Side-chain choices for a nanobody against an HPt domain-containing protein

The starting design is a nanobody (VHH) that sits against an HPt domain-containing protein, meeting helices and a loop of the target with its three CDR loops and part of its framework.

Target sequence: MFEDDDFELPDDLAAMADAAGAALAGMGEEFAAGAEGDAGALKGHLEKAAQSVDDEGFQQNMARAFGIAHDLKGQGSTFGYNLVTEIAGHLCTLTRPQNNPGRETLPQIQVCAQALLDVLAGRIDGDGGTIGVRLRETLGIG

Starting nanobody: DVQLQESGGGLVQAGGSLRLSCAASGSTLSDYYAGWWRQAPGKEREFVARIGDDGSTRLADSVKGRFTISIDSAENTLALQMNRLKPEDTAVYYCFAFGLGSYWGQGTQVTVSS

Residues are numbered sequentially along each chain, not by an antibody scheme. All structures and effects on binding described here are computed predictions, and none comes from an experiment.

In the binder's framework, Trp37 lies against the target's Glu36 and Ala121, and Phe47 against its Arg123. Tyr33 of CDR1 rests on target Ile124, while Arg50 and Arg58 of CDR2 both pair with target Asp125. From CDR3, Phe96 and Phe98 cover target Gly122, Leu100 meets target Arg134, and Ser102 hydrogen-bonds to target Asp118. Each variant is made from, and compared with, the best design so far, called the parent sequence.

1. What follows from histidine in place of Arg50 and asparagine in place of Gly99? Arg50 salt-bridges target Asp125 and hydrogen-bonds to the target's Arg123 backbone; Gly99 grazes target Ile131 and Leu135. The variant is expected to be a far weaker binder. His50 makes neither of arginine's bonds, Asn99 leans on target Ile131, and binder Phe98 shifts to target Ile124. The lost bonds are a likely cause, though the substitutions are not separated.

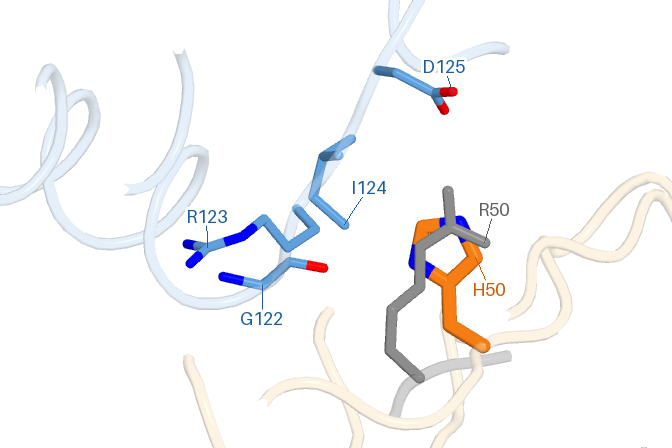
Histidine in place of Arg50 beside target residues Gly122 to Asp125, with the old side chain gray, the new one orange and the target's residues blue. Throughout, dashed lines are the polar contacts of just the one model drawn; the text counts only contacts that most of the models share.

2. How does the binder fare with tyrosine in place of both Asp53 and Phe98? Asp53 skims target Gly128, Thr130 and Ile131, and Phe98 covers target Ala121 and Gly122. A far weaker binder is expected. It has no reliable placement on the target, so contacts cannot show which tyrosine is responsible.

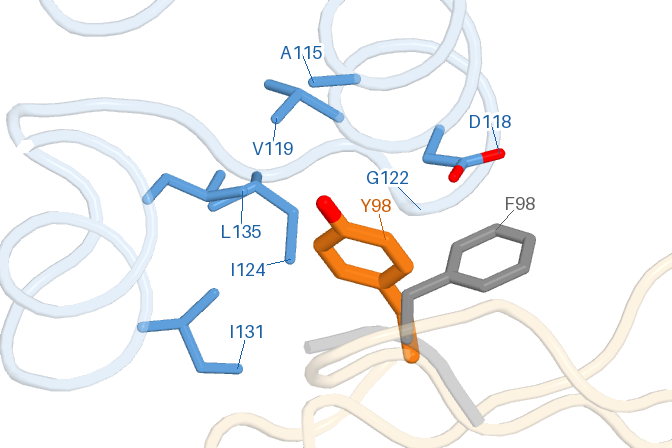
Tyrosine in place of Phe98, with target residues including Asp118, Gly122 and Ile124.

3. Arg58 lies along target Arg123 and salt-bridges target Asp125, so what does leucine in its place do? This variant is expected to be a stronger binder and becomes the parent sequence. Leu58 keeps the Arg123 contact without the salt bridge. A neutral, greasy side chain may be a better neighbour for that positive arginine, particularly as binder Arg50 already pairs with Asp125.

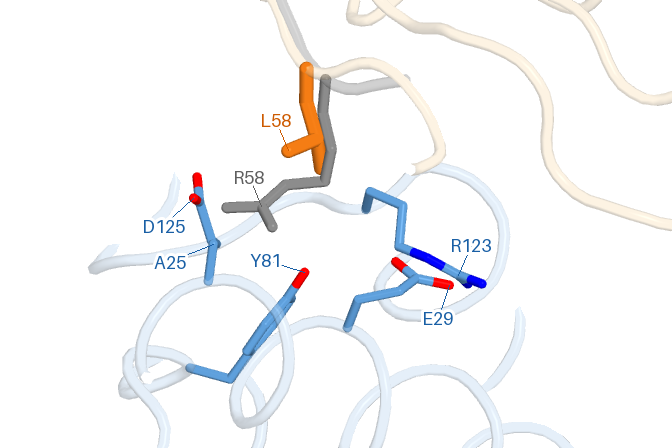
Leucine in place of Arg58, with target Glu29, Tyr81, Arg123 and Asp125.

4. What about lysine in place of Arg50 together with leucine in place of Phe98? The arginine holds target Asp125 and the Arg123 backbone, and the ring now touches target Asp118, Ala121 and Gly122. The pair is expected to make a much weaker binder. No dependable arrangement of the complex emerges, and this variant alone cannot divide the blame.

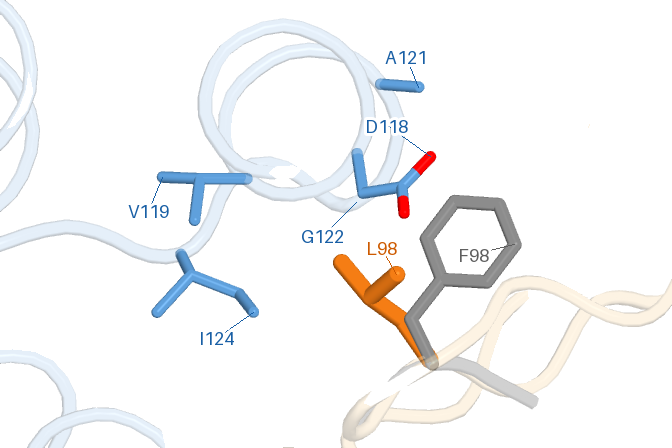
Leucine in place of Phe98, with target Asp118, Ala121, Gly122 and Ile124.

5. What does lysine in place of Arg50, the partner of target Arg123 and Asp125, do by itself? Again the variant is expected to be a far weaker binder, with no settled position. This substitution suffices for a loss like the previous one. Positive charge is apparently not enough: arginine's flat guanidinium group can probably engage a carboxylate and a backbone carbonyl together in a way that lysine's single amine cannot here.

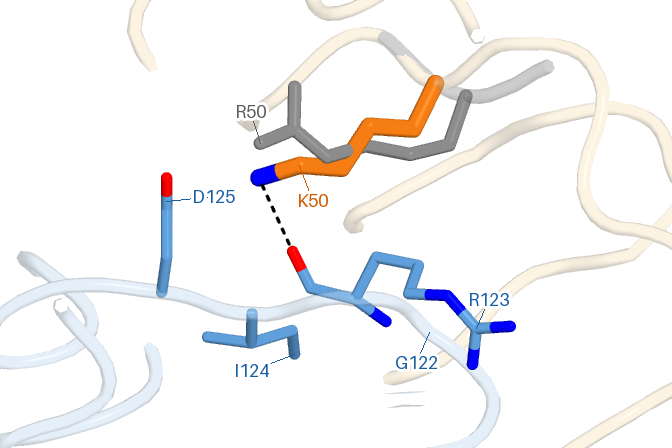
Lysine in place of Arg50, with target residues Gly122 to Asp125.

6. Phe96 rests on target Gly122, and Ser102 hydrogen-bonds to target Asp118. What comes of threonine in place of Phe96 and tryptophan in place of Ser102? The result is expected to be a weaker binder. Trp102 keeps the bond and reaches target Ala121 and Gly122, but Thr96 has no stable contact. Binder Trp37 loses its Glu36 contact and Ala121 hydrogen bond, and binder Leu58 leaves Arg123, suggesting that the new packing does not repay the surrounding disruption.

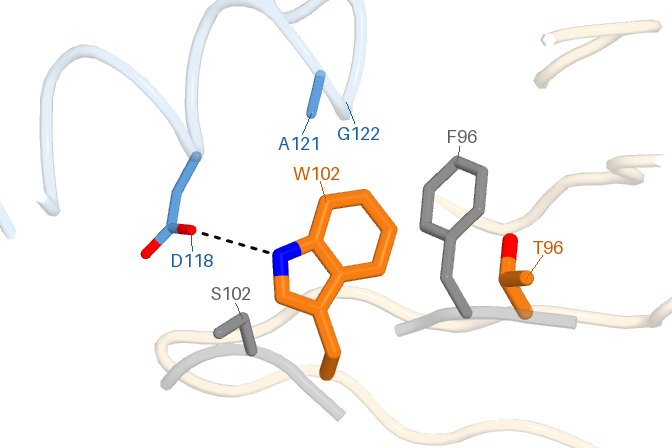
Tryptophan in place of Ser102 and threonine in place of Phe96, with target Asp118, Ala121 and Gly122.

7. How does tryptophan do in place of Phe98, which sits on target Asp118, Ala121 and Gly122? It is expected to give a weaker binder. The larger ring keeps Asp118 and reaches target Val119, Ile124, Ile131 and Leu135, but leaves Ala121 and Gly122. It may be too bulky for the original seat, and touching more residues need not mean fitting better.

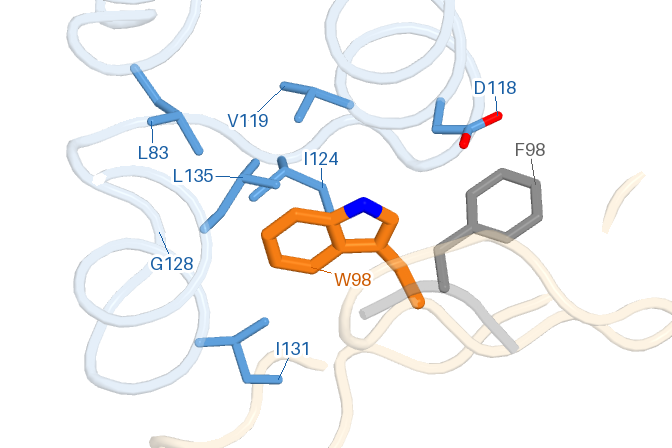
Tryptophan in place of Phe98, with target Asp118, Val119, Ile124, Ile131 and Leu135.

8. What happens with serine in place of Gly99 and proline in place of Leu100? The glycine just brushes target Ile131 and Leu135, and the leucine lies against target Arg134. A weaker binder is expected. Ser99 scarcely reaches Ile131, while Pro100 contacts both Arg134 and Leu135. These contacts do not explain the loss; either substitution could restrict the CDR3 backbone unfavorably.

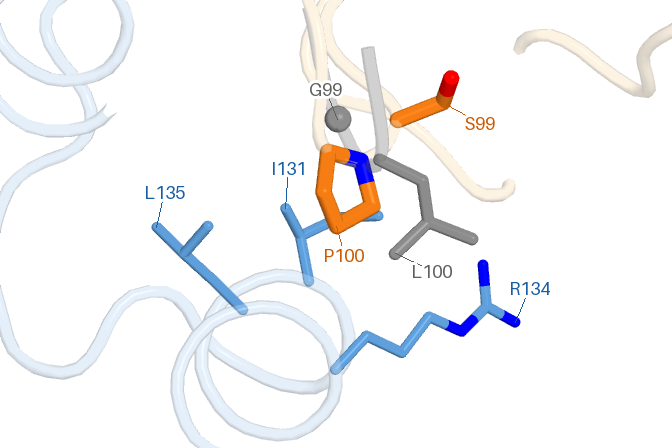
Proline in place of Leu100 and serine in place of Gly99, with target Ile131, Arg134 and Leu135.

9. What is the effect of leucine in place of Arg50, which bonds to the target's Asp125 side chain and Arg123 backbone? This is expected to be a far weaker binder, and its position on the target is uncertain. Leucine's side chain can form neither bond. The same exchange helped at position 58, which suggests that the two arginines had very different roles.

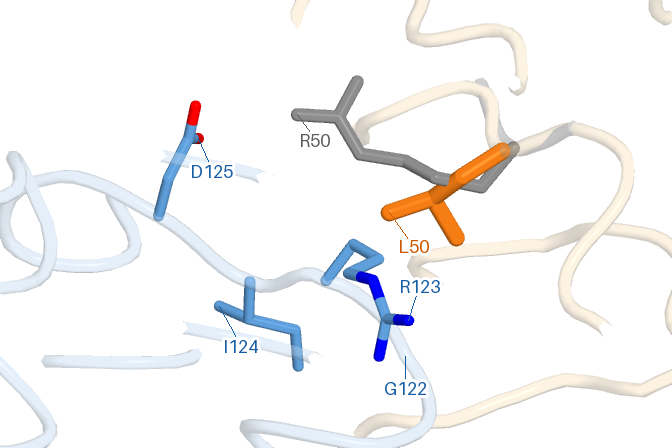
Leucine in place of Arg50, laid onto the parent's pose, with target residues Gly122 to Asp125.

10. Tyr33 presses against target Ile124 and Ile131; how does leucine do in its place? The variant is expected to be a much weaker binder. Leu33 touches both isoleucines and target Gly122, binder Asp53 meets Ile131, and the backbone of binder Asp31 bonds to target Arg134. Nothing in these contacts accounts for the drop, though a broad aromatic face may cover this patch better than a branched chain.

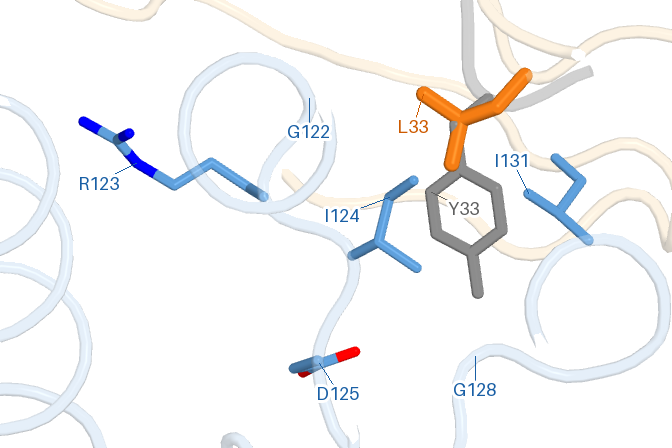
Leucine in place of Tyr33, with target Gly122, Ile124, Gly128 and Ile131.

11. What follows from tryptophan in place of Tyr33 and valine in place of Phe98? The tyrosine touches target Ile124 and Ile131, the phenylalanine target Asp118, Ala121 and Gly122. A stronger binder is expected, and both substitutions join Leu58 in the parent sequence. Trp33 keeps both isoleucines and adds packing and a backbone hydrogen bond at target Gly128. Val98 meets Asp118 and Ile124, binder Asp53 bonds to the target's Thr130 backbone, and binder Ser102 settles against Asp118. The smaller valine may make room for the larger ring, but neither can be credited alone.

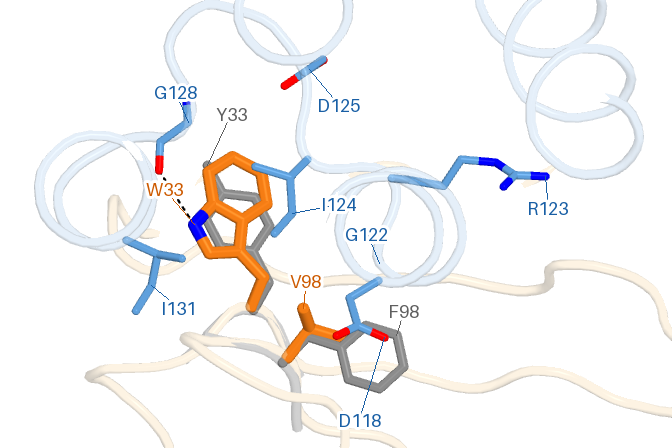
Tryptophan in place of Tyr33 and valine in place of Phe98, with target Asp118, Ile124, Gly128 and Ile131.

12. Leu100 now rests on target Arg134 and Leu135. What does tyrosine in its place bring? The variant is expected to be a weaker binder. Tyr100 touches target Ile131 and Arg134 and hydrogen-bonds to the latter, but gives up Leu135. A bond that competes with water may be worth less than leucine's nonpolar fit.

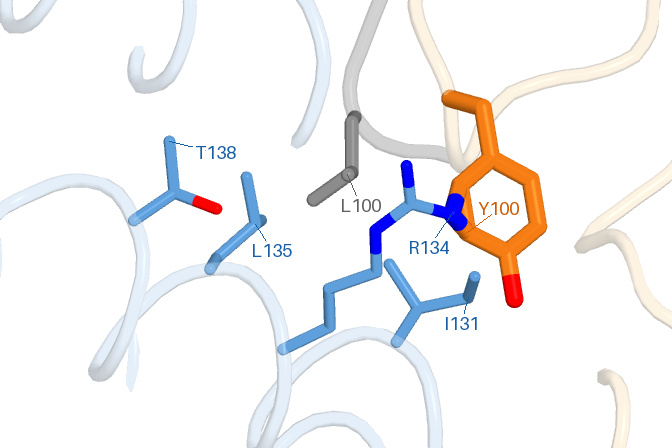
Tyrosine in place of Leu100, with target Ile131, Arg134, Leu135 and Thr138.

13. What about glutamine in place of Trp33 with leucine in place of Arg50? Trp33 spans target Ile124, Gly128 and Ile131, while Arg50 holds target Arg123 and Asp125. A far weaker binder is expected, with no trustworthy pose. Leucine at position 50 was already very costly alone, so this says little about glutamine.

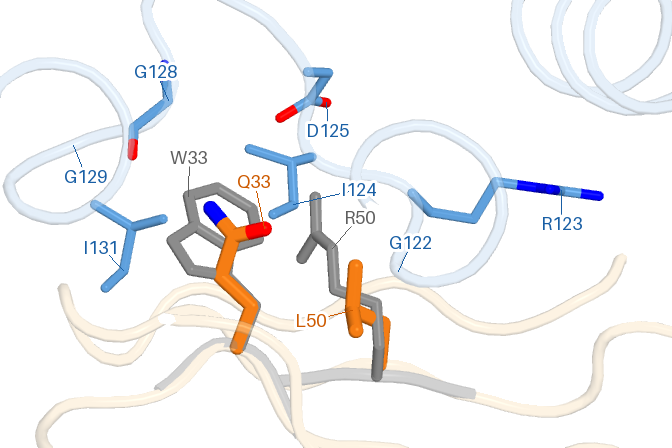
Glutamine in place of Trp33 and leucine in place of Arg50, laid onto the parent's pose, with target Arg123, Ile124, Asp125, Gly128 and Ile131.

14. How does the binder respond to leucine in place of Phe96 and asparagine in place of Ser102? Phe96 covers target Gly122, and Ser102 touches and hydrogen-bonds to target Asp118. The combination is expected to be a weaker binder. Asn102 preserves serine's contacts, whereas Leu96 meets target Ala121 instead of Gly122. Glycine exposes backbone that suits a flat ring, so losing phenylalanine is a plausible cause, though not an isolated one.

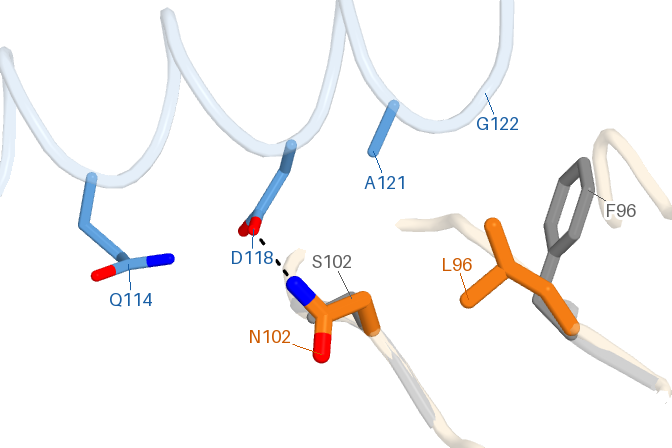
Asparagine in place of Ser102 and leucine in place of Phe96, with target Gln114, Asp118, Ala121 and Gly122.

15. What does threonine do in place of Gly99, which only grazes target Ile131 and Leu135? It is expected to make a weaker binder. Thr99 hydrogen-bonds to target Arg134, and binder Trp33 reaches target Arg123, but Trp33 and binder Asp53 lose their bonds to the target backbone. A side chain here probably nudges the binder out of alignment.

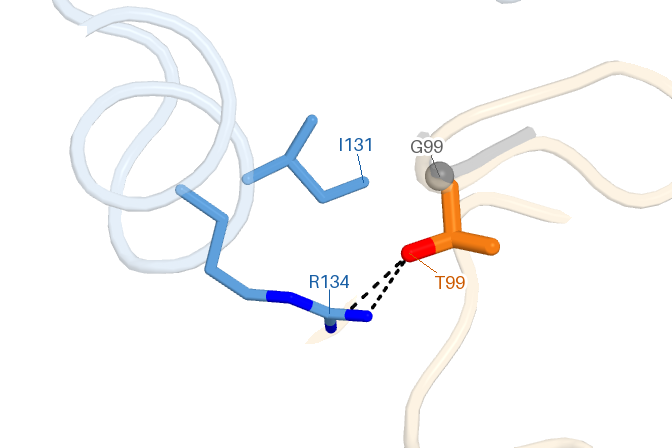
Threonine in place of Gly99, with target Ile131 and Arg134.

16. Val98 sits against target Asp118 and Ile124; what happens with aspartate in its place? The variant is expected to be a far weaker binder. Asp98 hydrogen-bonds to the target's Gly122 backbone, but leaves Ile124 and puts its negative charge close to Asp118. Repulsion, and the cost of stripping water from a carboxylate, likely outweigh the new bond.

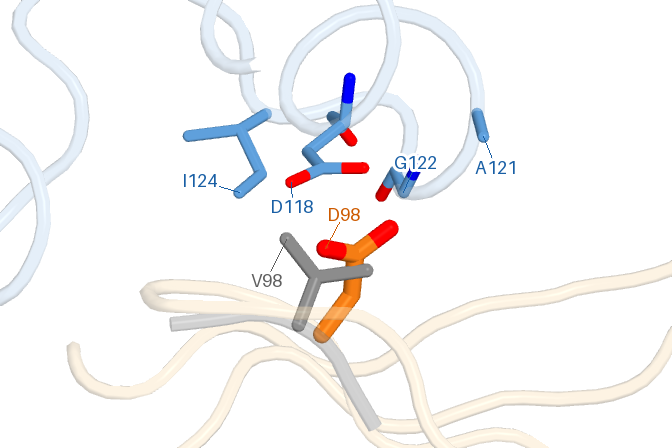
Aspartate in place of Val98, with target Asp118, Ala121, Gly122 and Ile124.

17. What comes of isoleucine in place of Asp53, which touches target Thr130 and hydrogen-bonds to the backbone there and at Ile131? A weaker binder is expected. Ile53 lies against target Gly129 and Thr130 without those bonds, and binder Trp33 loses its bond to Gly128. Thr130 and Ile131 begin a helix, where free backbone NH groups probably favor a carboxylate over a hydrocarbon.

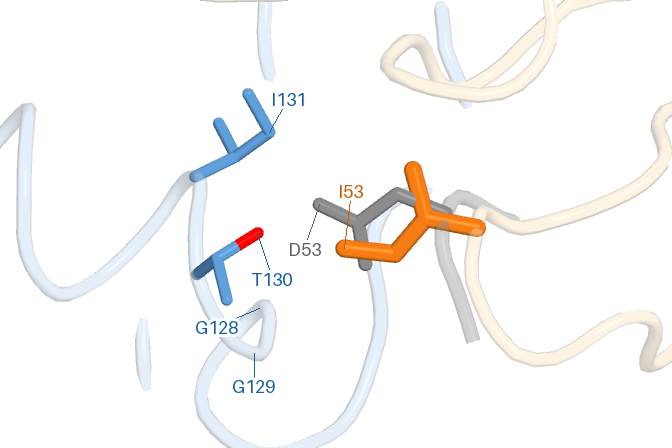
Isoleucine in place of Asp53, with target residues Gly128 to Ile131.

18. How does histidine fare in place of Leu100, the neighbour of target Arg134 and Leu135? This variant is expected to be a weaker binder. His100 loses both contacts and merely brushes target Thr138, while binder Ser102 loses its packing against target Asp118. The polar ring seems less suited than leucine to this stretch of helix.

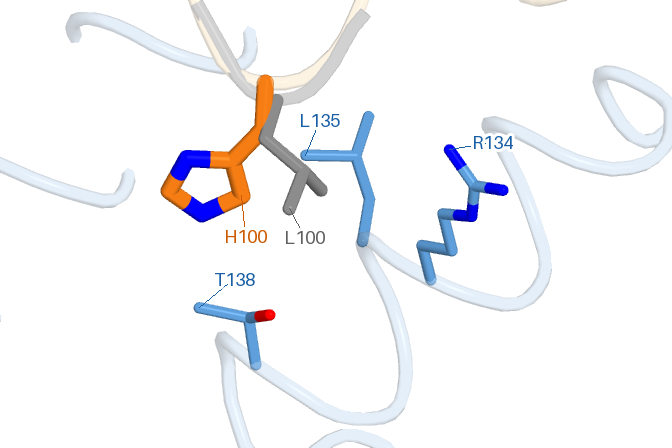
Histidine in place of Leu100, with target Arg134, Leu135 and Thr138.

The best design overall is variant 11, carrying tryptophan in place of Tyr33, leucine in place of Arg58 and valine in place of Phe98. It is expected to be a far stronger binder than the starting design, and its interface is predicted with confidence.

Final nanobody: DVQLQESGGGLVQAGGSLRLSCAASGSTLSDYWAGWWRQAPGKEREFVARIGDDGSTLLADSVKGRFTISIDSAENTLALQMNRLKPEDTAVYYCFAVGLGSYWGQGTQVTVSS

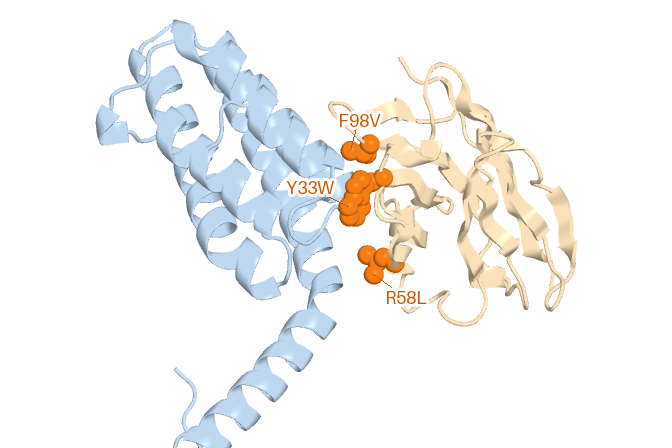
The whole final complex, with the target pale blue, the binder pale orange and the side chains that differ from the start as orange spheres.

Against this target, the predictions favor a binder that holds the loop around Arg123 and the helices on either side. The clearest preference is arginine at binder position 50, linking target Asp125 and the Arg123 backbone. Position 33 does best with a large aromatic over target Ile124 and Ile131, as tryptophan paired with a compact, nonpolar valine at 98. Aspartate at 53 suits the helix start at target Thr130, leucine at 58 suits target Arg123, and leucine at 100 suits target Arg134 and Leu135, with glycine kept at 99. Binder Phe96 and Ser102 are favored together, though never varied separately. The framework's Trp37, Arg45, Phe47 and Trp104 complete the interface around target Glu36, Ala121 and Arg123, with their alternatives untested.

The predictions disfavor replacing binder Arg50, even with lysine, as well as leucine at 33, negative charge or extra bulk at 98, a side chain at 99, a greasy residue at 53 and polar rings at 100. An added contact or hydrogen bond tends not to improve predicted binding when it displaces established packing or bonds to the target's backbone.